# Side-chain preferences of a minibinder against a Vibrio LuxR-type protein

A lone tryptophan, set in a loop between a glycine and a threonine, is the most distinctive residue of the site examined here. The target is an HTH luxR-type domain-containing protein from Vibrio, and the binder is a helical minibinder of 90 residues.

Target sequence: MLTEPSMQTTLLKESLEHNLGIRLKVYPLNALIEQSIDVDDYLMIDMSAFEERYVEYYVNCKAVDFPHANEILINCNKDLHYGDLLGWTNLVGVFYLSDDISMLAQGIQRITEGEMWLSRKLAQEYIMYFRSMHRPKAHSVDANLTKREQEIIKLLGSGASNVEIAEKLFVSENTVKTHLHNVFKKIHAKNRLQALIWAREHMLLEDEPLQGMAP

Starting binder sequence: SFVREMERLLRIVVSYAAAGNDEGAIGSLNYFTKQAARIESEEEAEAILRLLESARQNRHVSRRARRLISEIMRGVRDLAEMIREARAAQ

Every structure and binding outcome below comes from computational prediction, with nothing measured. Each candidate adds one mutation to the current lead, the best design up to that point, and is compared with it.

## Binder helices 4, 2 and 1

The predicted affinity of the M82S variant, altered in helix 4, probably stays level with that of the starting design. Serine replaces a long nonpolar side chain with a short hydroxyl. Neither version can be placed reliably on the target, so there are no contacts to interpret. M82 stays.

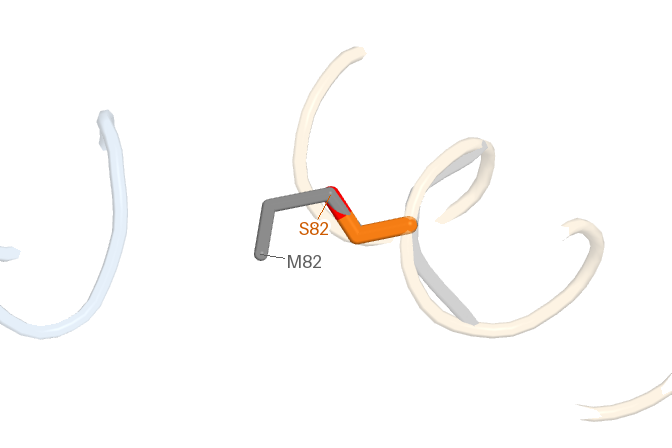
M82S, with the old binder laid onto the new pose, shows the old side chain in gray and the new in orange, while target residues, blue in other close-ups, are too distant to be drawn. These views use one predicted model apiece and draw its polar contacts as dashes; only those that persist from model to model count as bonds in the text.

Set against the current lead, the S28V variant is predicted to bind about equally well. Valine puts a branched nonpolar group in helix 2, but the binder's placement is as uncertain as before, and the mutation is dropped.

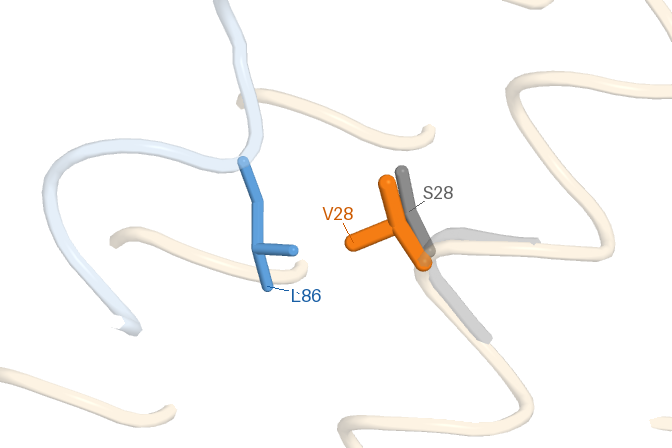
S28V is shown with target L86, the old binder laid onto the new pose.

The modelled complex with the binder bearing A18T is likely no different in strength from that of the current lead. Threonine adds a little bulk and a hydroxyl to helix 1, again without a dependable binding mode. The starting design remains the lead.

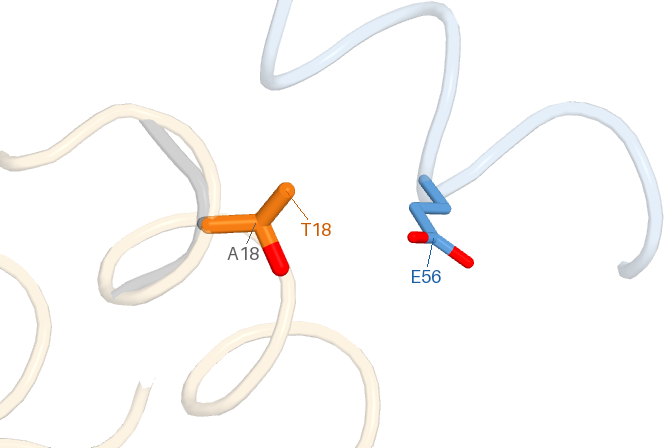
A18T is shown with target E56, the old binder laid onto the new pose.

## Helix 2 beside target L193

The A37L variant's predicted affinity probably rises above that of the current lead. The binder now takes a defined position, with L37 of helix 2 resting against target L193, Q194 and I197. Leucine plausibly reaches a largely nonpolar patch that alanine is too short to cover. A37L is carried forward.

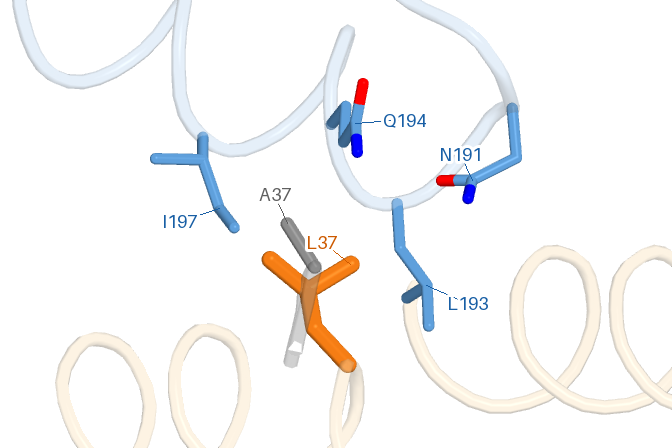
A37L is shown with target N191, L193, Q194 and I197.

## Helix 1 along target V59 and L86

Compared with the current lead, the I12L variant is predicted to bind far more tightly. Binder I12 contacts target L86, whereas L12 meets both L86 and G87. Elsewhere, binder Y31 gains a hydrogen bond to the backbone of target G83, and binder E71 reaches target L156. Since the two side chains are isomers, shape is the likely cause: branching farther from the backbone may let the whole binder seat better. I12L joins the lead.

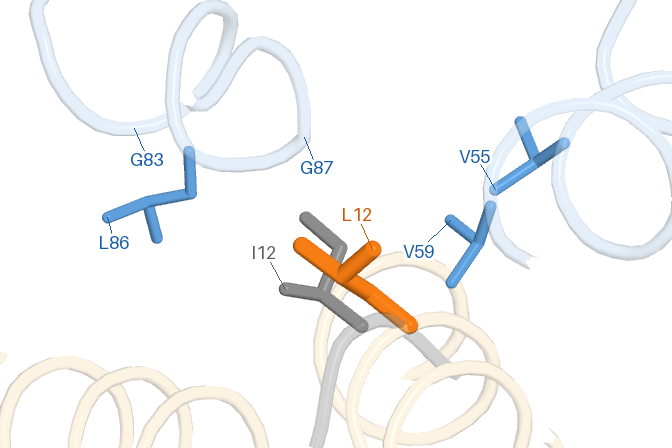
I12L is shown with target V55, V59, G83, L86 and G87.

With S15N, the modelled complex is likely much looser than with the current lead. Binder S15 fits against target E56 and V59, while asparagine only grazes V59 and G87. Binder L12 trades target G87 for Y129, and binder R8 and Y16 lose target E52 and V59, respectively. The larger amide appears to unseat helix 1 where it runs close to the target. S15 is kept.

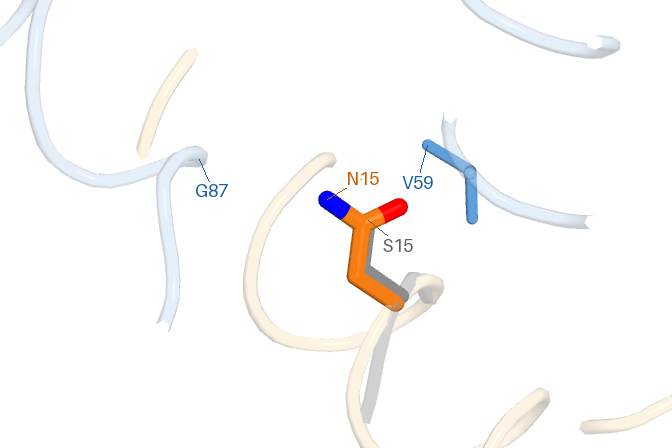
S15N is shown with target V59 and G87, the old binder laid onto the new pose.

## Helices 4 and 2 around target L196 and D207

The computed affinity of the I72M variant probably falls below that of the current lead. Either side chain at this helix 4 position only brushes target L193 and L196. Binder R63 picks up target P209, but binder D78 loses its contact with target R192, including a hydrogen bond to that residue's backbone. The local contacts do not explain the decline, though a shift of helix 4 might. I72 stays.

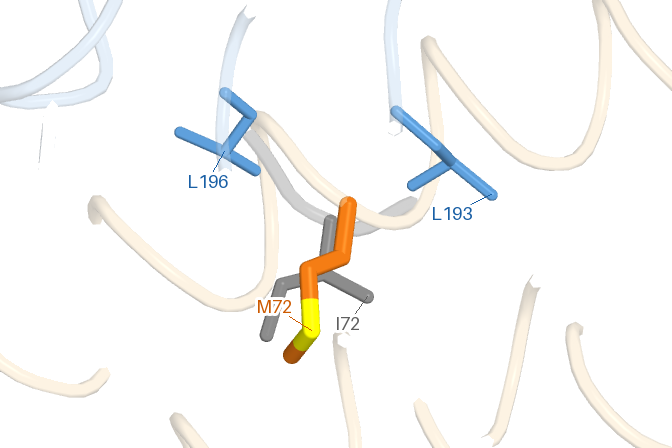
I72M is shown with target L193 and L196.

Relative to the current lead, the R64T variant is expected to bind more weakly. Binder R64 extends from helix 4 to target D207, whereas threonine makes no lasting contact. Binder D78 also loses its hold on target R192. Threonine seems too short to reach the acidic loop, and the mutation is set aside.

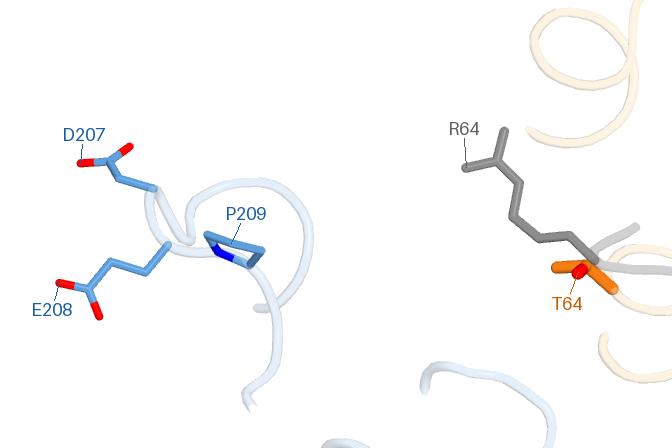
R64T is shown with target D207, E208 and P209.

The complex with the binder bearing T33F is predicted to be far looser than with the current lead. Binder T33, in helix 2, nestles among target L193, L196 and I197, but with phenylalanine the binder can no longer be placed with confidence. Although the patch is nonpolar, it probably lacks room for an aromatic ring. T33 is retained.

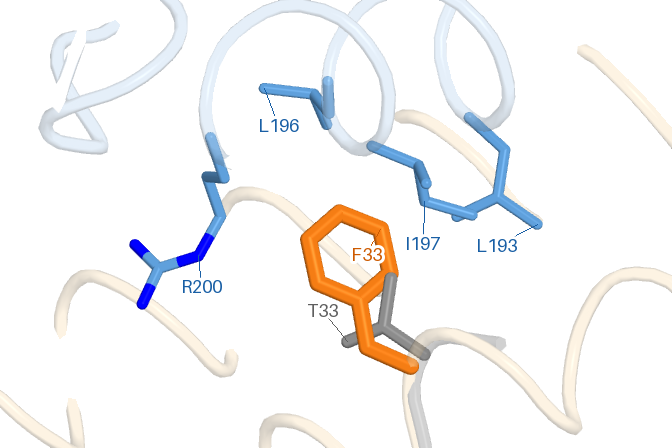
T33F is shown with target L193, L196, I197 and R200.

The E71A variant's modelled affinity probably exceeds that of the current lead. Binder E71, in helix 4, contacts target L156, G159 and L196 and forms a salt bridge with target R192. Alanine keeps only G159 and L196, and binder L68 also loses target L196, so the contacts alone do not account for the gain. One possibility is that stripping water from a carboxylate between leucines costs more than the salt bridge repays. E71A is carried forward.

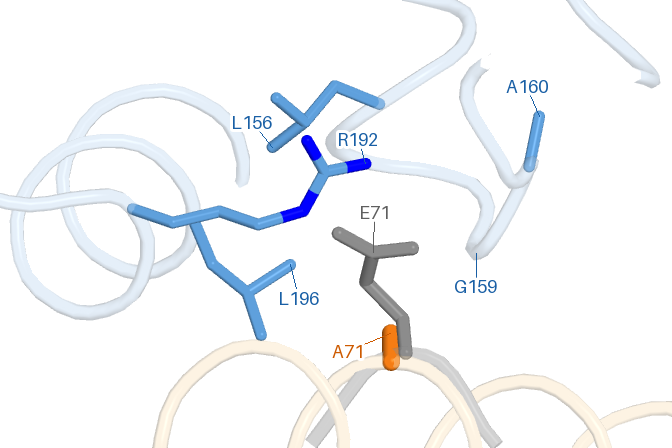
E71A is shown with target L156, G159, A160, R192 and L196.

## Helix 2 opposite target R200

The N30M variant and the current lead are predicted to bind about the same. Binder N30 touches target M133 and hydrogen-bonds to R200, while methionine lies against target I197 and R200. Binder L68 and V76 gain target L196 and L193, respectively, but binder T33 loses L196 and binder K34 loses its hydrogen bond to target S132. The gains and losses seem to cancel, and the lead is unchanged.

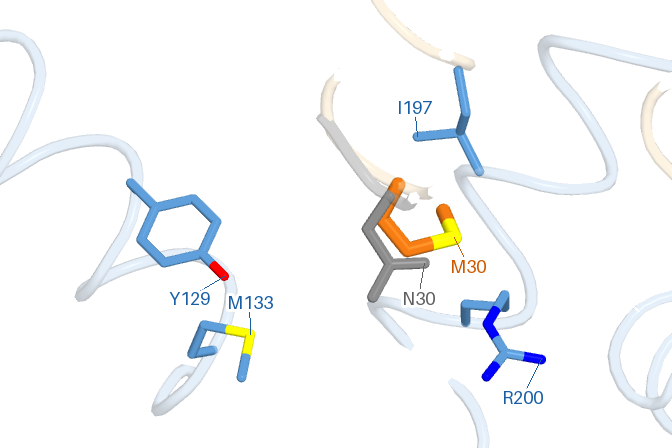
N30M is shown with target Y129, M133, I197 and R200.

With N30D, the computed complex is likely tighter than with the current lead. Aspartate preserves the contact with target M133 and now rests against target R200, forming a salt bridge where asparagine makes a hydrogen bond. The two side chains have nearly the same shape, which points to the added negative charge as the cause. N30D enters the lead.

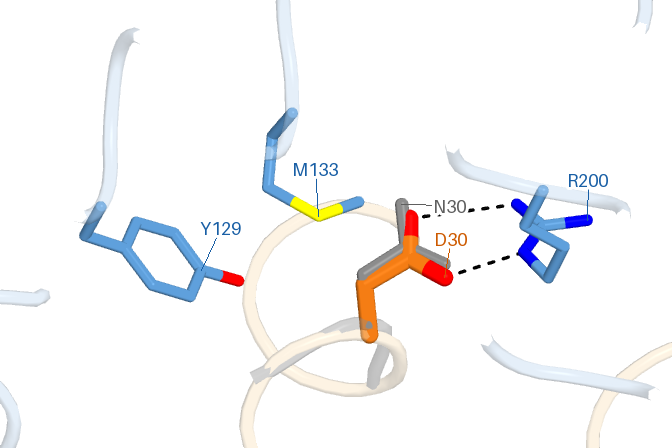
N30D is shown with target Y129, M133 and R200.

## Helix 4 from target R192 to D207

The predicted affinity of the G75V variant probably sinks far below that of the current lead. Binder G75 only skims target R192 and L193, while valine presses on both and on L196. In helix 2, binder K34 and A36 gain target E201 and L193, respectively. However, binder D30 loses target M133, and target Y129 loses both its contact with binder K34 and its hydrogen bond with the backbone of binder Y31. Valine may act as a wedge that tilts helix 2 away from these partners. G75 stays.

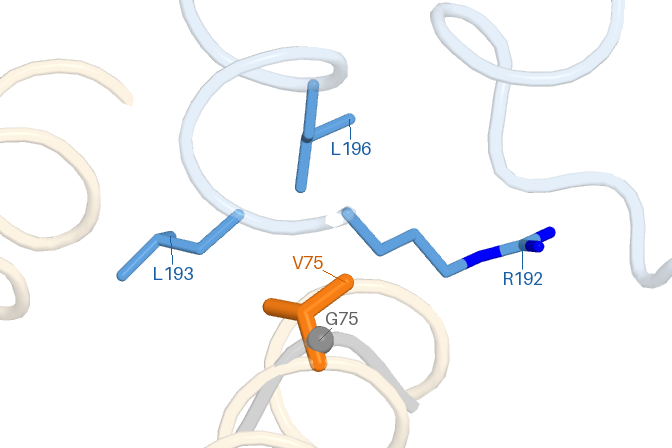
G75V is shown with target R192, L193 and L196.

Against the current lead, the D78E variant is expected to bind about as well. Both acids lie along target R192 and hydrogen-bond to its backbone, which suggests that the position tolerates an extra methylene. Binder R8 gains a salt bridge with target E52 without evident benefit, and D78 is kept.

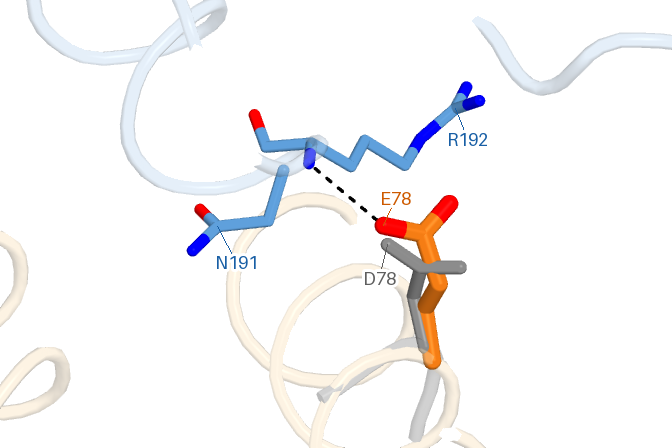
D78E is shown with target N191 and R192.

The modelled complex with the binder bearing R74Y is likely looser than with the current lead. Binder R74 hydrogen-bonds to the backbone of target G159 and touches S161, although it sits near the like charge of target R192. Tyrosine contacts S161 and R192 but lacks the hydrogen bond. Binder Y16 and D30 also lose target T89 and M133, and the binder Y31 backbone loses its bond to target Y129. These losses apparently outweigh any relief from repulsion, and R74 remains.

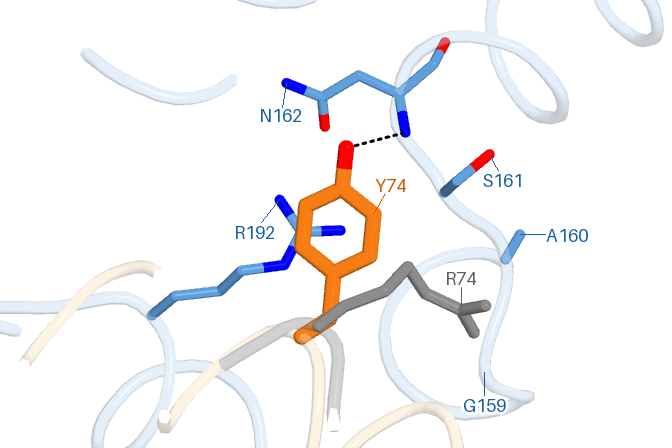
R74Y is shown with target G159, A160, S161, N162 and R192.

The G75M variant's computed affinity probably drops far below that of the current lead. Glycine's light contact with target R192 and L193 gives way to a binder with no reliable placement. Flexible methionine and branched valine both fare badly, suggesting that there is little room for bulk here. The lead keeps G75.

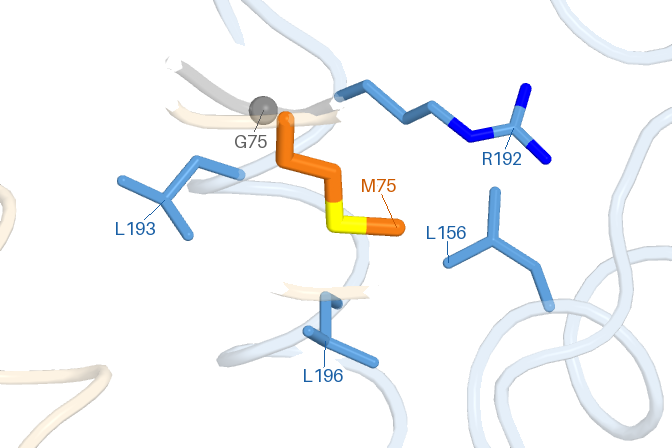
G75M is shown with target L156, R192, L193 and L196.

Compared with the current lead, the R64N variant is predicted to bind more weakly. In this lead, binder R64 forms a salt bridge with target D207. Asparagine finds no stable partner, and the hydrogen bond from the binder Y31 backbone to target Y129 disappears. As with threonine, a short neutral side chain seems unable to engage the acidic loop. R64 is retained.

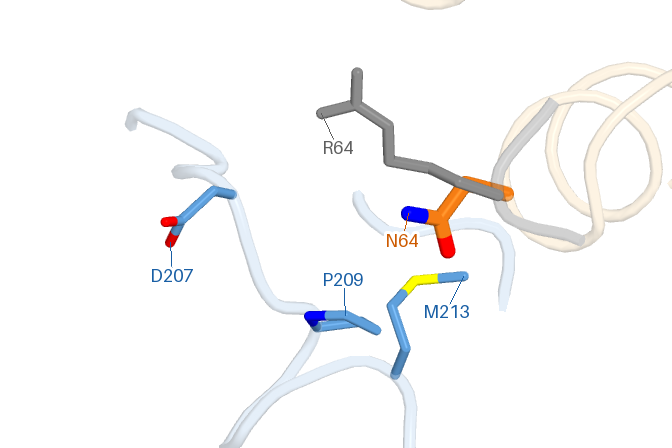
R64N is shown with target D207, P209 and M213.

## The whole interface

The best design overall is I12L/N30D/A37L/E71A. It has a confidently modelled interface and is predicted to bind far better than the starting design.

Final binder sequence: SFVREMERLLRLVVSYAAAGNDEGAIGSLDYFTKQALRIESEEEAEAILRLLESARQNRHVSRRARRLISAIMRGVRDLAEMIREARAAQ

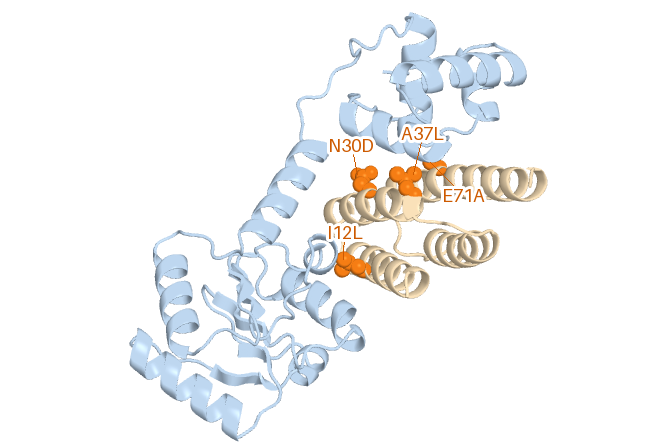
The final complex is shown with the target in pale blue, the binder in pale orange and the side chains of I12L/N30D/A37L/E71A as orange spheres.

The predictions favor a binder that covers two nonpolar patches with leucines: position 37 against target L193 and I197, and position 12 against target L86 and G87. Binder Y16, Y31 and K34 add packing and hydrogen bonds around them, although no candidate tests these residues directly.

The favored charged side chains each reach a specific partner. These are aspartate at binder position 30 for target R200, arginine at 64 for target D207, and arginine at 74 for the backbone of target G159. Either acid serves at binder position 78. At position 71, beside target L196, alanine is preferred to glutamate even at the cost of a salt bridge.

Above all, the predictions disfavor added bulk where the binder's helices approach the target closely. Serine at binder position 15, threonine at 33 and glycine at 75 all fare far better than the larger residues tried, even when a larger residue makes new contacts. Methionine at 72, tyrosine at 74 and short neutral side chains at 64 are also expected to weaken binding.